# Redesigning a minibinder for a DUF4192 protein

The target is a DUF4192 family protein from Microbacteriaceae.

Target sequence: MKPPHYDPDQMLPLSTPERIEGRVLSLVGRATRREIWFLFVNHRDAQLPIILPLQDHPSFPAPGDPERFTRMLSHVGEATDAAGVIVVIERYADHMLAPSDLAWASTLHAAAAASSLILRGVLLSHARGVRWVAPDDYLFPVGGATA

Starting binder: MEIIEIHKNYNVTDEEFKEVLKELLKEMEELEKKSKKKIKFVIIAPVKFEGFGFTVYVFPKKKK

A model of the two together, with the target as the first chain:
């Protein structure tokens, strides 16, 4: 694995959506692989020096995955001063959200809610850049026009 | 100083993860201190469905 694109001298607190988006673009960038990334911040929104790439995950989460990832997130919260987590779904495709992206976002949102960490948000790294994935997209897949 | 890759533990179980992470963080923070804050580190912990790996990248801190 090659080193991450990480500049330790220019790490401002991730206190705004714009700073979070910029950090994700710098660290993960445009998608070149299929991974889900977990980034962690402390109570002052400073990024912690631990990054968890989830590799070789199935297209859809399994029924036990919310509990599994709750345990993982809680372990980080107990081992560090992590207070928040940022989830990045990296998938080499266009910016459109696939059902698999929504399923993973929903599952990881539930896992974070059951943990001691606050989910700061979900982003998609796609072929052309990085975008936010709003809760309405994955909690209510048809947006505001529900049937 | 170049970016240095240090491989630590492979195939760490879910039960071991928290304690291994604590020990690794302690070790890396001690190295950072001994360097008088001239280095930084980041821990990459790939998550697999069979367990965890740990890789550390050590970066020289840029000084004016």
């Amino acid at each position: 694995m090659k080193p991450p694109h990480y500049d330790p001298d220019q790490m401002l607190p991730l206190s705004t959506p714009e700073r979070i988006e910029g950090r994700v673009l710098s660290l993960v960038g445009r998608a070149t692989r299929r991974e889900i990334w977990f980034l962690f911040v402390n109570h002052r929104d400073a990024q912690l020096p631990i990054i968890l790439p989830l590799q070789d995950h199935p297209s859809f989460p399994a029924p036990g995955d919310p509990e599994r990832f709750t345990r993982m997130l809680s372990h980080v919260g107990e081992a560090t001063d992590a207070a928040g987590v940022i989830v990045v779904i990296e998938r080499y495709a266009d910016h459109m959200l696939a059902p698999s992206d929504l399923a993973w976002a929903s599952t990881l949102h539930a896992a974070a809610a059951a943990s001691s960490l606050i989910l700061r948000g979900v982003l998609l790294s796609h072929a052309r850049g990085v975008r936010w994935v709003a809760p309405d997209d994955y909690l209510f897949p048809v947006g505001g026009a529900t049937a | 100083m170049e970016i240095i890759e240090i491989h630590k533990n492979y195939n760490v179980t879910d039960e071991e993860f928290k304690e291994v992470l604590k020990e690794l963080l302690k070790e890396m923070e001690e190295l950072e201190k001994k360097s008088k804050k001239k280095i930084k580190f980041v821990i990459i912990a790939p998550v697999k469905f069979e367990g965890f790996g740990f890789t550390v990248y050590v970066f020289p801190k840029k000084k004016k």

Every structure here is computed, and every effect reflects a model's assessment of the interface rather than a measurement.

## 1. A45T

A45T gives a worse predicted binder. Like alanine, threonine makes a backbone hydrogen bond with target Ile51 and rests against target Leu52. These preserved contacts don't explain the decline, though a branched, polar side chain may fit poorly where the binder's second strand meets a hydrophobic target strand. The starting design remains the baseline, the best design so far.

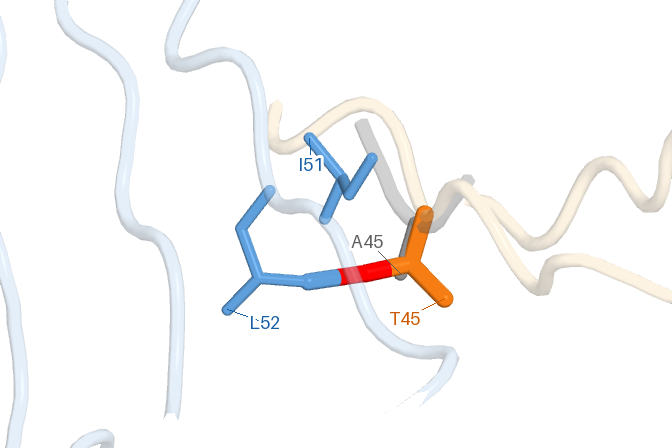
A45T beside target Ile51 and Leu52, with the old side chain in gray, the new one in orange and target residues in blue. In every panel, a dashed line is a polar contact in that particular model; the text goes by what most predictions agree on, which may be fewer bonds.

## 2. K18Y and V42L

Per the model, K18Y with V42L probably lowers affinity. On the binder's helix, Tyr18 reaches target Met72 but gives up lysine's salt bridge to target Glu78. On the second strand, Leu42 keeps valine's partners and adds target Pro4. The lost charge pair may matter, but either change could be responsible, and neither is kept.

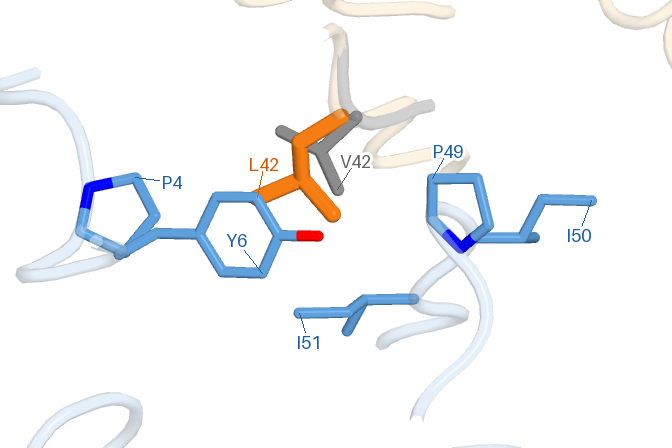
V42L among target Pro4, Tyr6, Pro49 and Ile51.

## 3. L25A, V47N and F49Y

In silico, L25A, V47N and F49Y together should sharply lower affinity. In the baseline, Leu25 touches target Thr80, Val47 nestles against target Leu52, Leu54 and Met72, and Phe49 meets target Leu54, His57 and Pro58. The variant cannot be placed reliably, so its contacts are unknown. Polar asparagine in a greasy patch is one possible cause. The baseline stands.

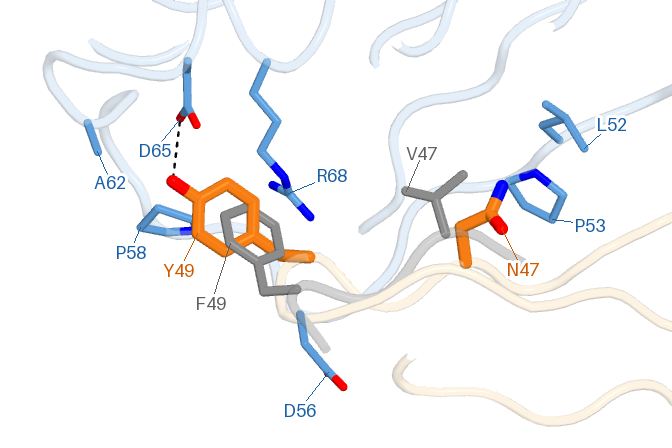
V47N and F49Y with target Leu52, Pro53, Asp56, Pro58 and Arg68.

## 4. I43M

Carrying I43M, the binder is predicted to bind less well than the baseline. Ile43 pairs its backbone with target Pro49 and Ile51 and leans on target Ile50, while the methionine variant has no dependable bound arrangement. Isoleucine branches close to the backbone and favors extended strands, so it may support this pairing better. Ile43 stays.

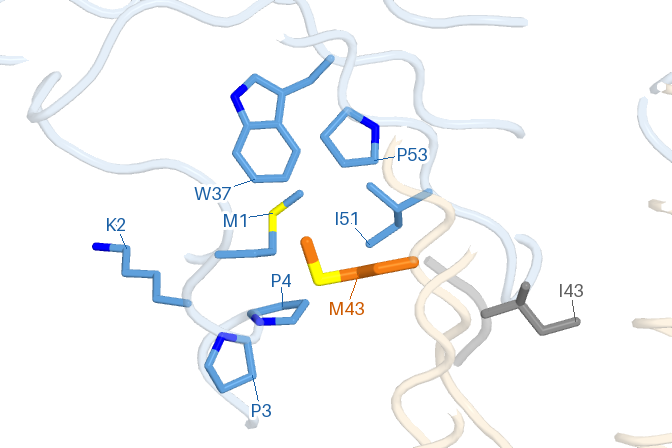
I43M shown with target Met1, Pro4, Trp37, Ile51 and Pro53.

## 5. I44V and F52N

I44V plus F52N yields a weaker binder in the prediction. The shorter Val44 still reaches target Pro4 and Pro53 but loses Met1 and Ile51. On the binder's third strand, Asn52 gives up phenylalanine's contact with target Met72. Both changes remove hydrophobic surface, a plausible cost, and both are dropped.

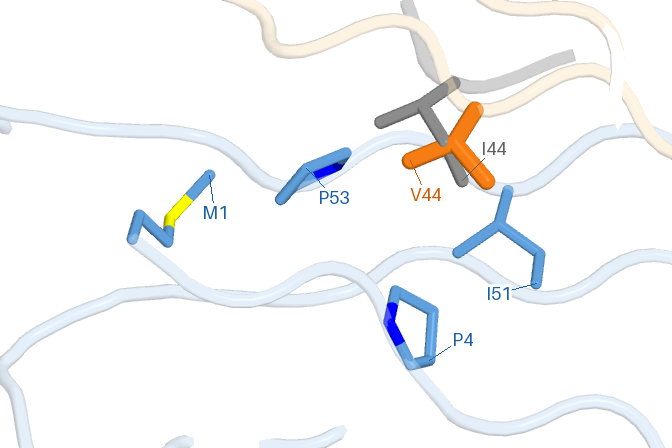
I44V amid target Met1, Pro4, Ile51 and Pro53.

## 6. K40S and F41Y

According to the model, K40S with F41Y probably boosts affinity. The binder's loop residue Lys40 lies against target Pro8, whereas serine only grazes target Tyr6, Asp7 and Pro8. Tyr41 preserves the aromatic contact with target Pro49. Farther away, binder Phe17 gains target Met72, and binder Phe49 and Gly51 form backbone hydrogen bonds to target Arg68. The benefit may come from a subtle resettling, since the local contacts explain little. Both changes enter the baseline.

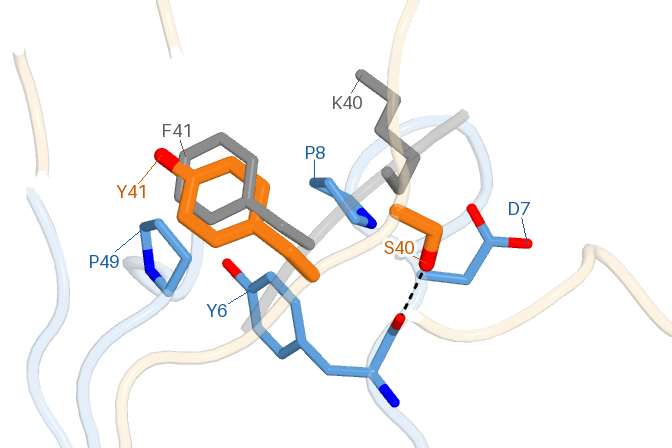
K40S and F41Y near target Tyr6, Asp7, Pro8 and Pro49.

## 7. K18R and I43S

By computation, K18R with I43S should greatly reduce affinity. The model finds no trustworthy placement for this variant. Arginine retains the charge that Lys18 offers target Glu78, so suspicion falls more on serine, which removes the hydrophobic side chain beside target Ile50. The pair does not isolate that effect, and neither change is kept.

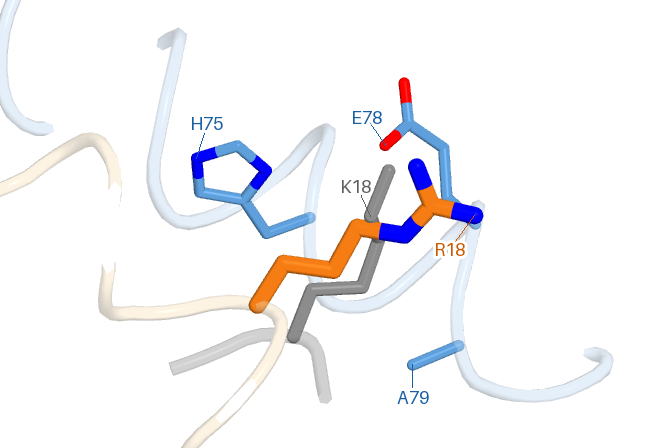
K18R with target His75, Glu78 and Ala79.

## 8. P46T

With P46T, modelled binding improves over the baseline. Proline touches target Pro53, and threonine holds that contact while also reaching target Gln55. Proline restricts the backbone and usually sits badly in a strand, whereas threonine favors one, so a more comfortable second strand may contribute. Thr46 is carried forward.

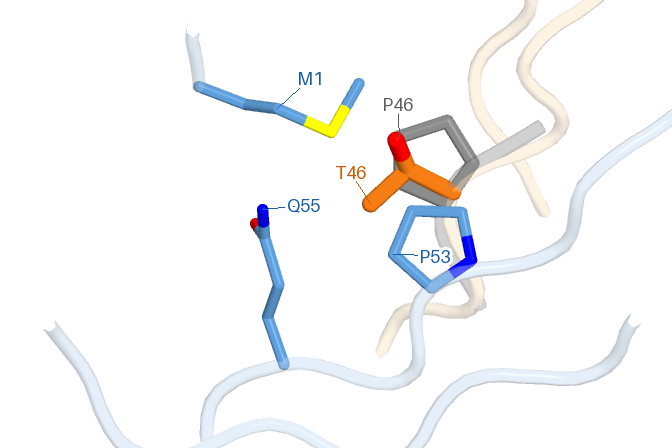
P46T alongside target Met1, Pro53 and Gln55.

## 9. D14T and V42I

D14T and V42I make for a poorer predicted binder. Thr14 trades aspartate's salt bridge with target Arg68 for contact with target His75. Ile42 keeps target Tyr6 and Ile51 but loses Pro49. Either loss could outweigh the packing gained elsewhere, and the baseline is unchanged.

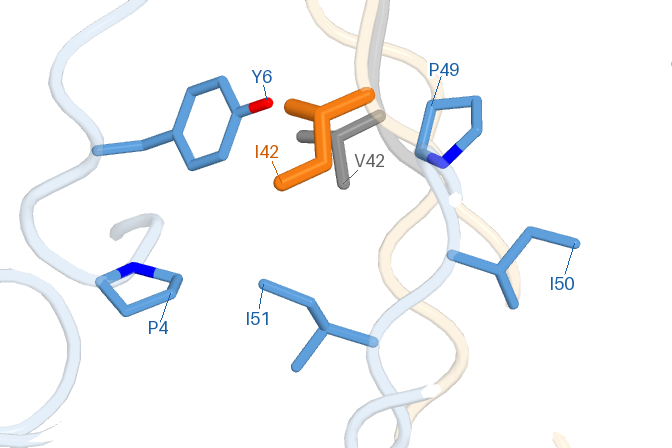
V42I near target Tyr6, Pro49 and Ile51.

## 10. S40R and A45L

The model suggests that S40R with A45L lowers affinity substantially. In the current baseline, Ser40 hydrogen bonds to the backbone of target Tyr6, a residue that arginine merely brushes. Leu45 adds target Ile50 to alanine's contacts, while binder Leu21 loses its hold on that same residue. This could reflect crowding between the binder's strand and helix. Both changes are discarded.

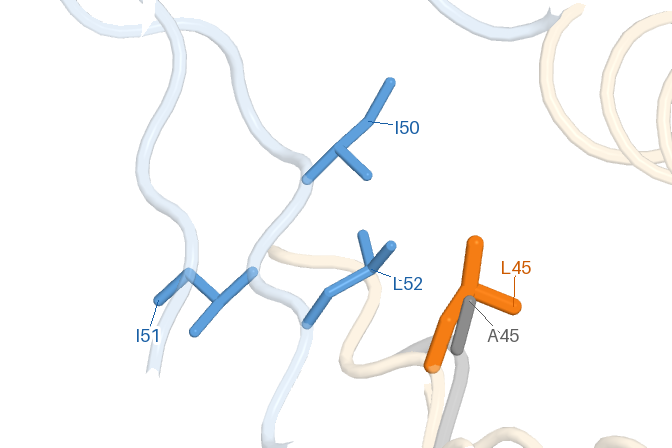
A45L against target Ile50, Ile51 and Leu52.

## 11. H7R, N9I and F49P

In silico, H7R, N9I and F49P should raise affinity. Positions 7 and 9, on the binder's first strand, make no lasting target contact before or after. The new loop proline touches target Asp56, replacing Phe49's backbone hydrogen bond to target Arg68. Next door, binder Lys48 gains a salt bridge with target Asp56 and contact with target Gln55. Proline may steady the loop and position that lysine, although the other changes could act through the fold. All three join the baseline.

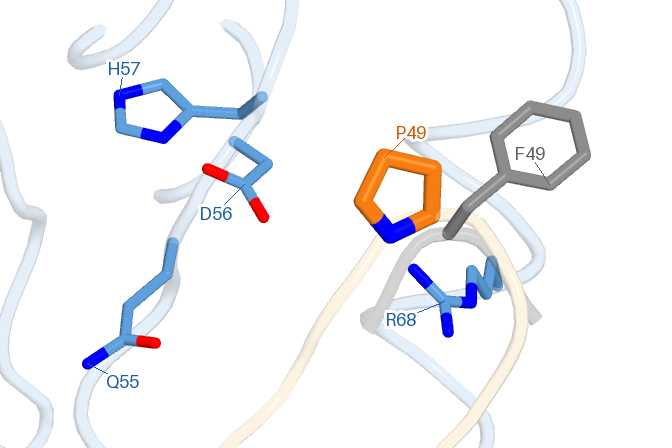
F49P with target Gln55, Asp56, His57 and Arg68.

## 12. L25H, I44L and V47A

Carrying L25H, I44L and V47A, the binder is about level with the baseline in predicted binding. Position 25 shifts from target Ala79 to Thr80, and Leu44 keeps isoleucine's partners. Ala47 loses target Leu52, Phe69 and Met72, but retains Leu54 and the backbone bonds to Pro53 and Gln55. Binder Phe17 picks up target Leu52, perhaps compensating. With no clear gain, the baseline stays.

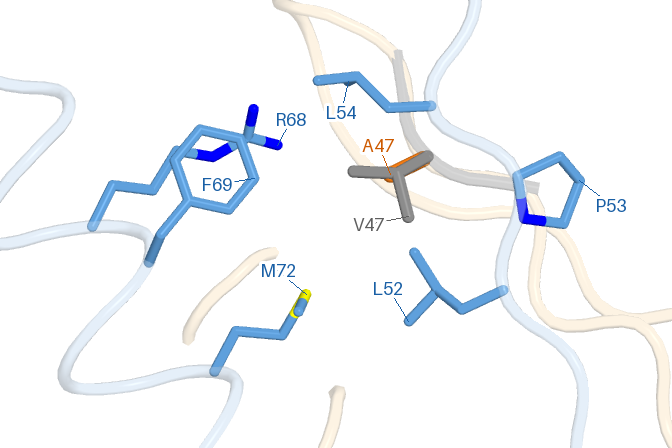
V47A facing target Leu52, Leu54, Phe69 and Met72.

## 13. D14Y, Y41I and V47I

D14Y, Y41I and V47I produce a much worse binder in the model. Tyr14 touches target Arg68 but cannot replace aspartate's salt bridge. Ile41 hardly reaches target Pro49, where the aromatic ring rests in the baseline. Ile47 keeps its backbone bonds while exchanging target Met72 for Phe38. The damage cannot be assigned to one site, and none of the changes is kept.

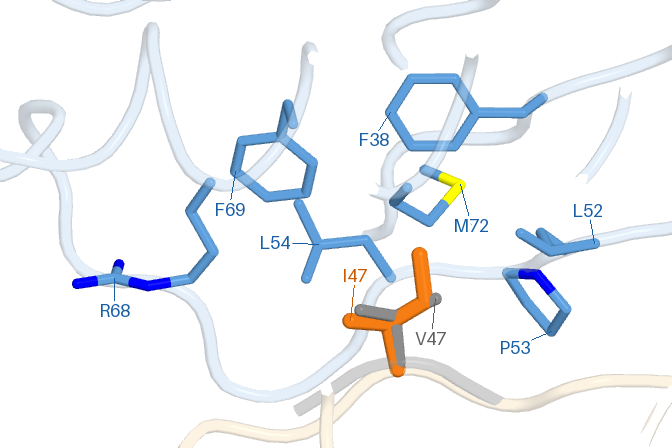
V47I among target Phe38, Leu52, Leu54, Phe69 and Met72.

## 14. Y41F, K48E and Y57E

Per the model, Y41F, K48E and Y57E probably cause a large drop in affinity. Phe41 still meets target Pro49, and Glu57 keeps target Pro3 but loses Pro4. Glu48 forfeits lysine's links to target Gln55, Asp56 and Arg68. Putting a negative charge near that aspartate is a likely contributor, though it is not tested alone. The baseline holds.

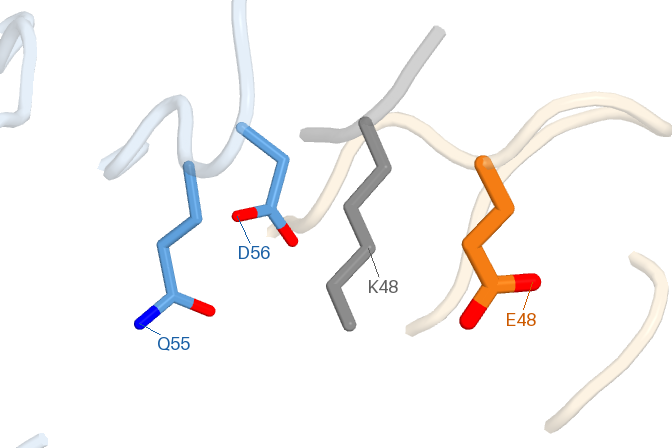
K48E beside target Gln55 and Asp56.

## 15. I43F and V47S

Computationally, I43F with V47S should weaken binding. Both positions keep their backbone pairing, and Phe43 adds contact with target Ile50. Ser47 retains target Leu54 but loses Leu52, Phe69 and Met72. The Ala47 variant sheds those same contacts without a net penalty, so serine's polarity or the bulky ring at 43 may be the better explanation. Neither change is adopted.

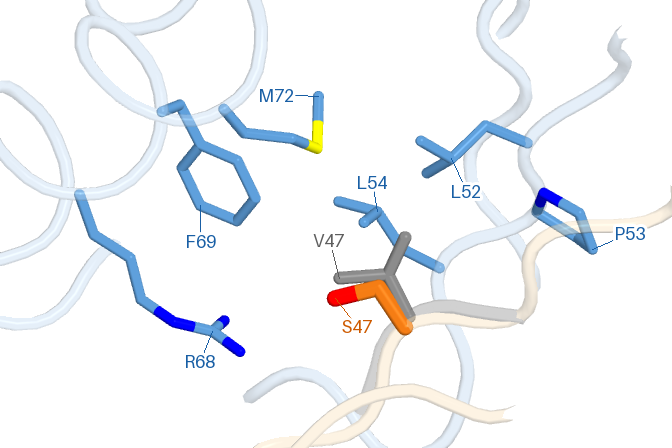
V47S near target Leu52, Leu54, Phe69 and Met72.

## 16. I3Y, T13S and K18L

With I3Y, T13S and K18L, the binder is expected to bind better than the baseline. Tyr3 touches target Pro3 as isoleucine does, and position 13 has no steady target partner either way. Leu18 gives up the salt bridge to target Glu78 but lies along target His75, Glu78 and now Ala79. Binder Lys22 takes over the bridge, so the helix may gain hydrophobic packing without sacrificing charge pairing. The three changes are kept together.

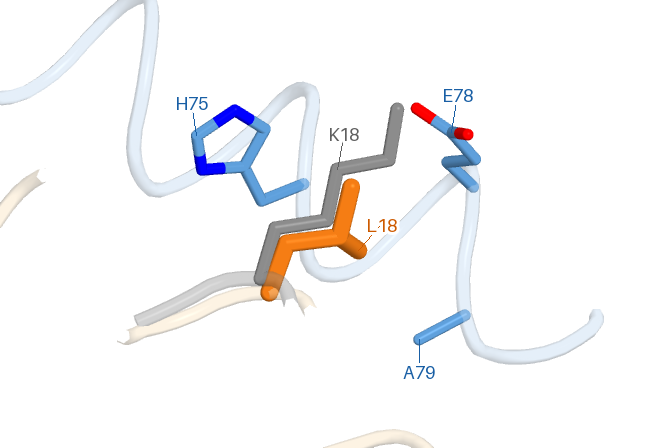
K18L against target His75, Glu78 and Ala79.

## 17. A45L

A45L alone gives a far worse predicted binder. Leucine again adds target Ile50 while binder Leu21 loses it. Binder Val47 also loses contact with target Leu52 and its backbone bond to target Pro53. The larger side chain appears to wedge its neighbors away, and this time Arg40 cannot share the blame. Ala45 stays.

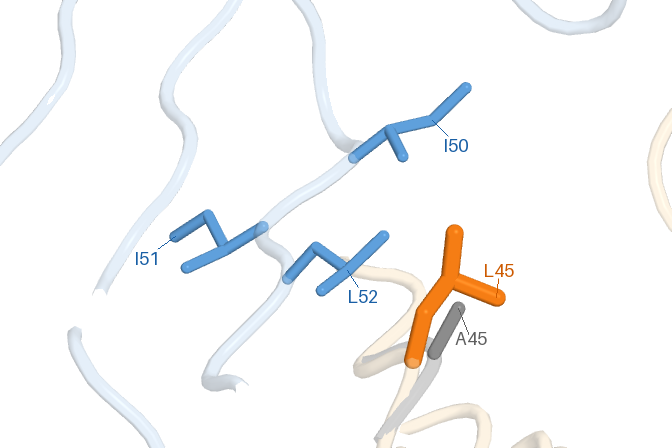
A45L with target Ile50, Ile51 and Leu52.

## 18. I43M, G51L and Y57Q

The model indicates that I43M, G51L and Y57Q probably reduce affinity. Met43 preserves the backbone pairing and reaches target Ile50, which binder Leu21 loses. Leu51, like glycine, only skims target Arg68, and Gln57 loosens tyrosine's contact with target Pro3. The result agrees with the earlier I43M variant, though the other changes may contribute. None is retained.

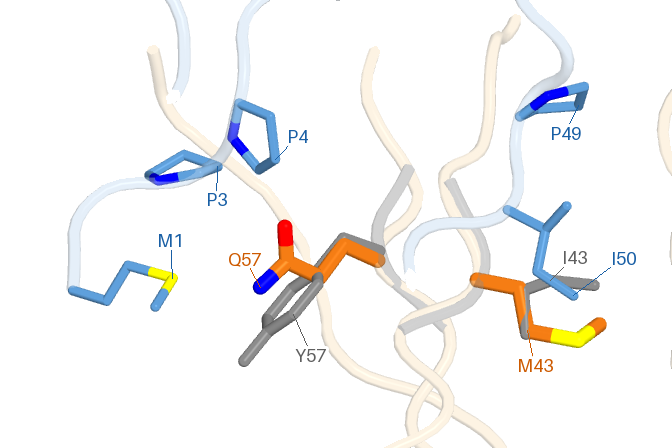
I43M and Y57Q with target Met1, Pro3, Pro4, Pro49 and Ile50.

## What this target wants from a binder

The best design is variant 16, which carries I3Y, H7R, N9I, T13S, K18L, K40S, F41Y, P46T and F49P. Its predicted binding is far better than the starting design's, and its interface is modelled with confidence.

Final binder: MEYIEIRKIYNVSDEEFLEVLKELLKEMEELEKKSKKKISYVIIATVKPEGFGFTVYVFPKKKK

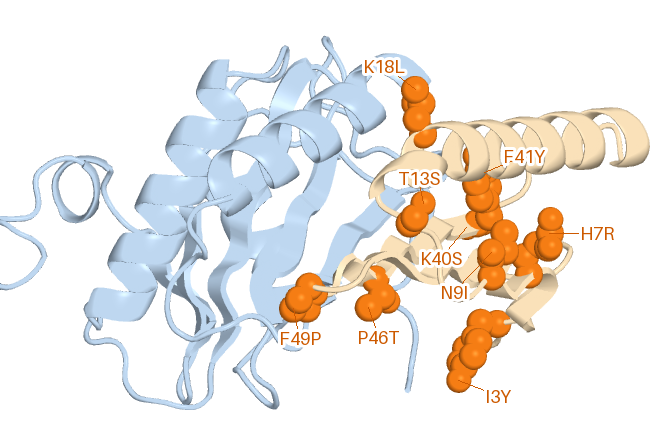
The final complex, with the target in pale blue, the binder in pale orange and side chains that differ from the start as orange spheres.

The predictions favor a binder strand whose positions 43, 45 and 47 pair with the backbone of target Pro49, Ile51, Pro53 and Gln55. Single changes give the clearest preferences: isoleucine over methionine at 43, small alanine over threonine or leucine at 45, and threonine over proline at 46. Combined changes tentatively support an aromatic ring at 41, valine at 42, isoleucine or leucine at 44, and a compact nonpolar residue at 47.

Beside that strand, the favored helix lays hydrophobic Phe17, Leu18 and Leu21 against the target helix from Met72 to Ala79. Complementary charges flank this packing, with binder Asp14, Lys22 and Lys48 meeting target Arg68, Glu78 and Asp56, respectively.

The predictions argue most directly against bulk at binder position 45. With less certainty, they also disfavor polar residues at 47, a negative charge at 48 and loss of the acid at 14. A larger side chain that gains a contact can still be a poor trade if its neighbors lose theirs.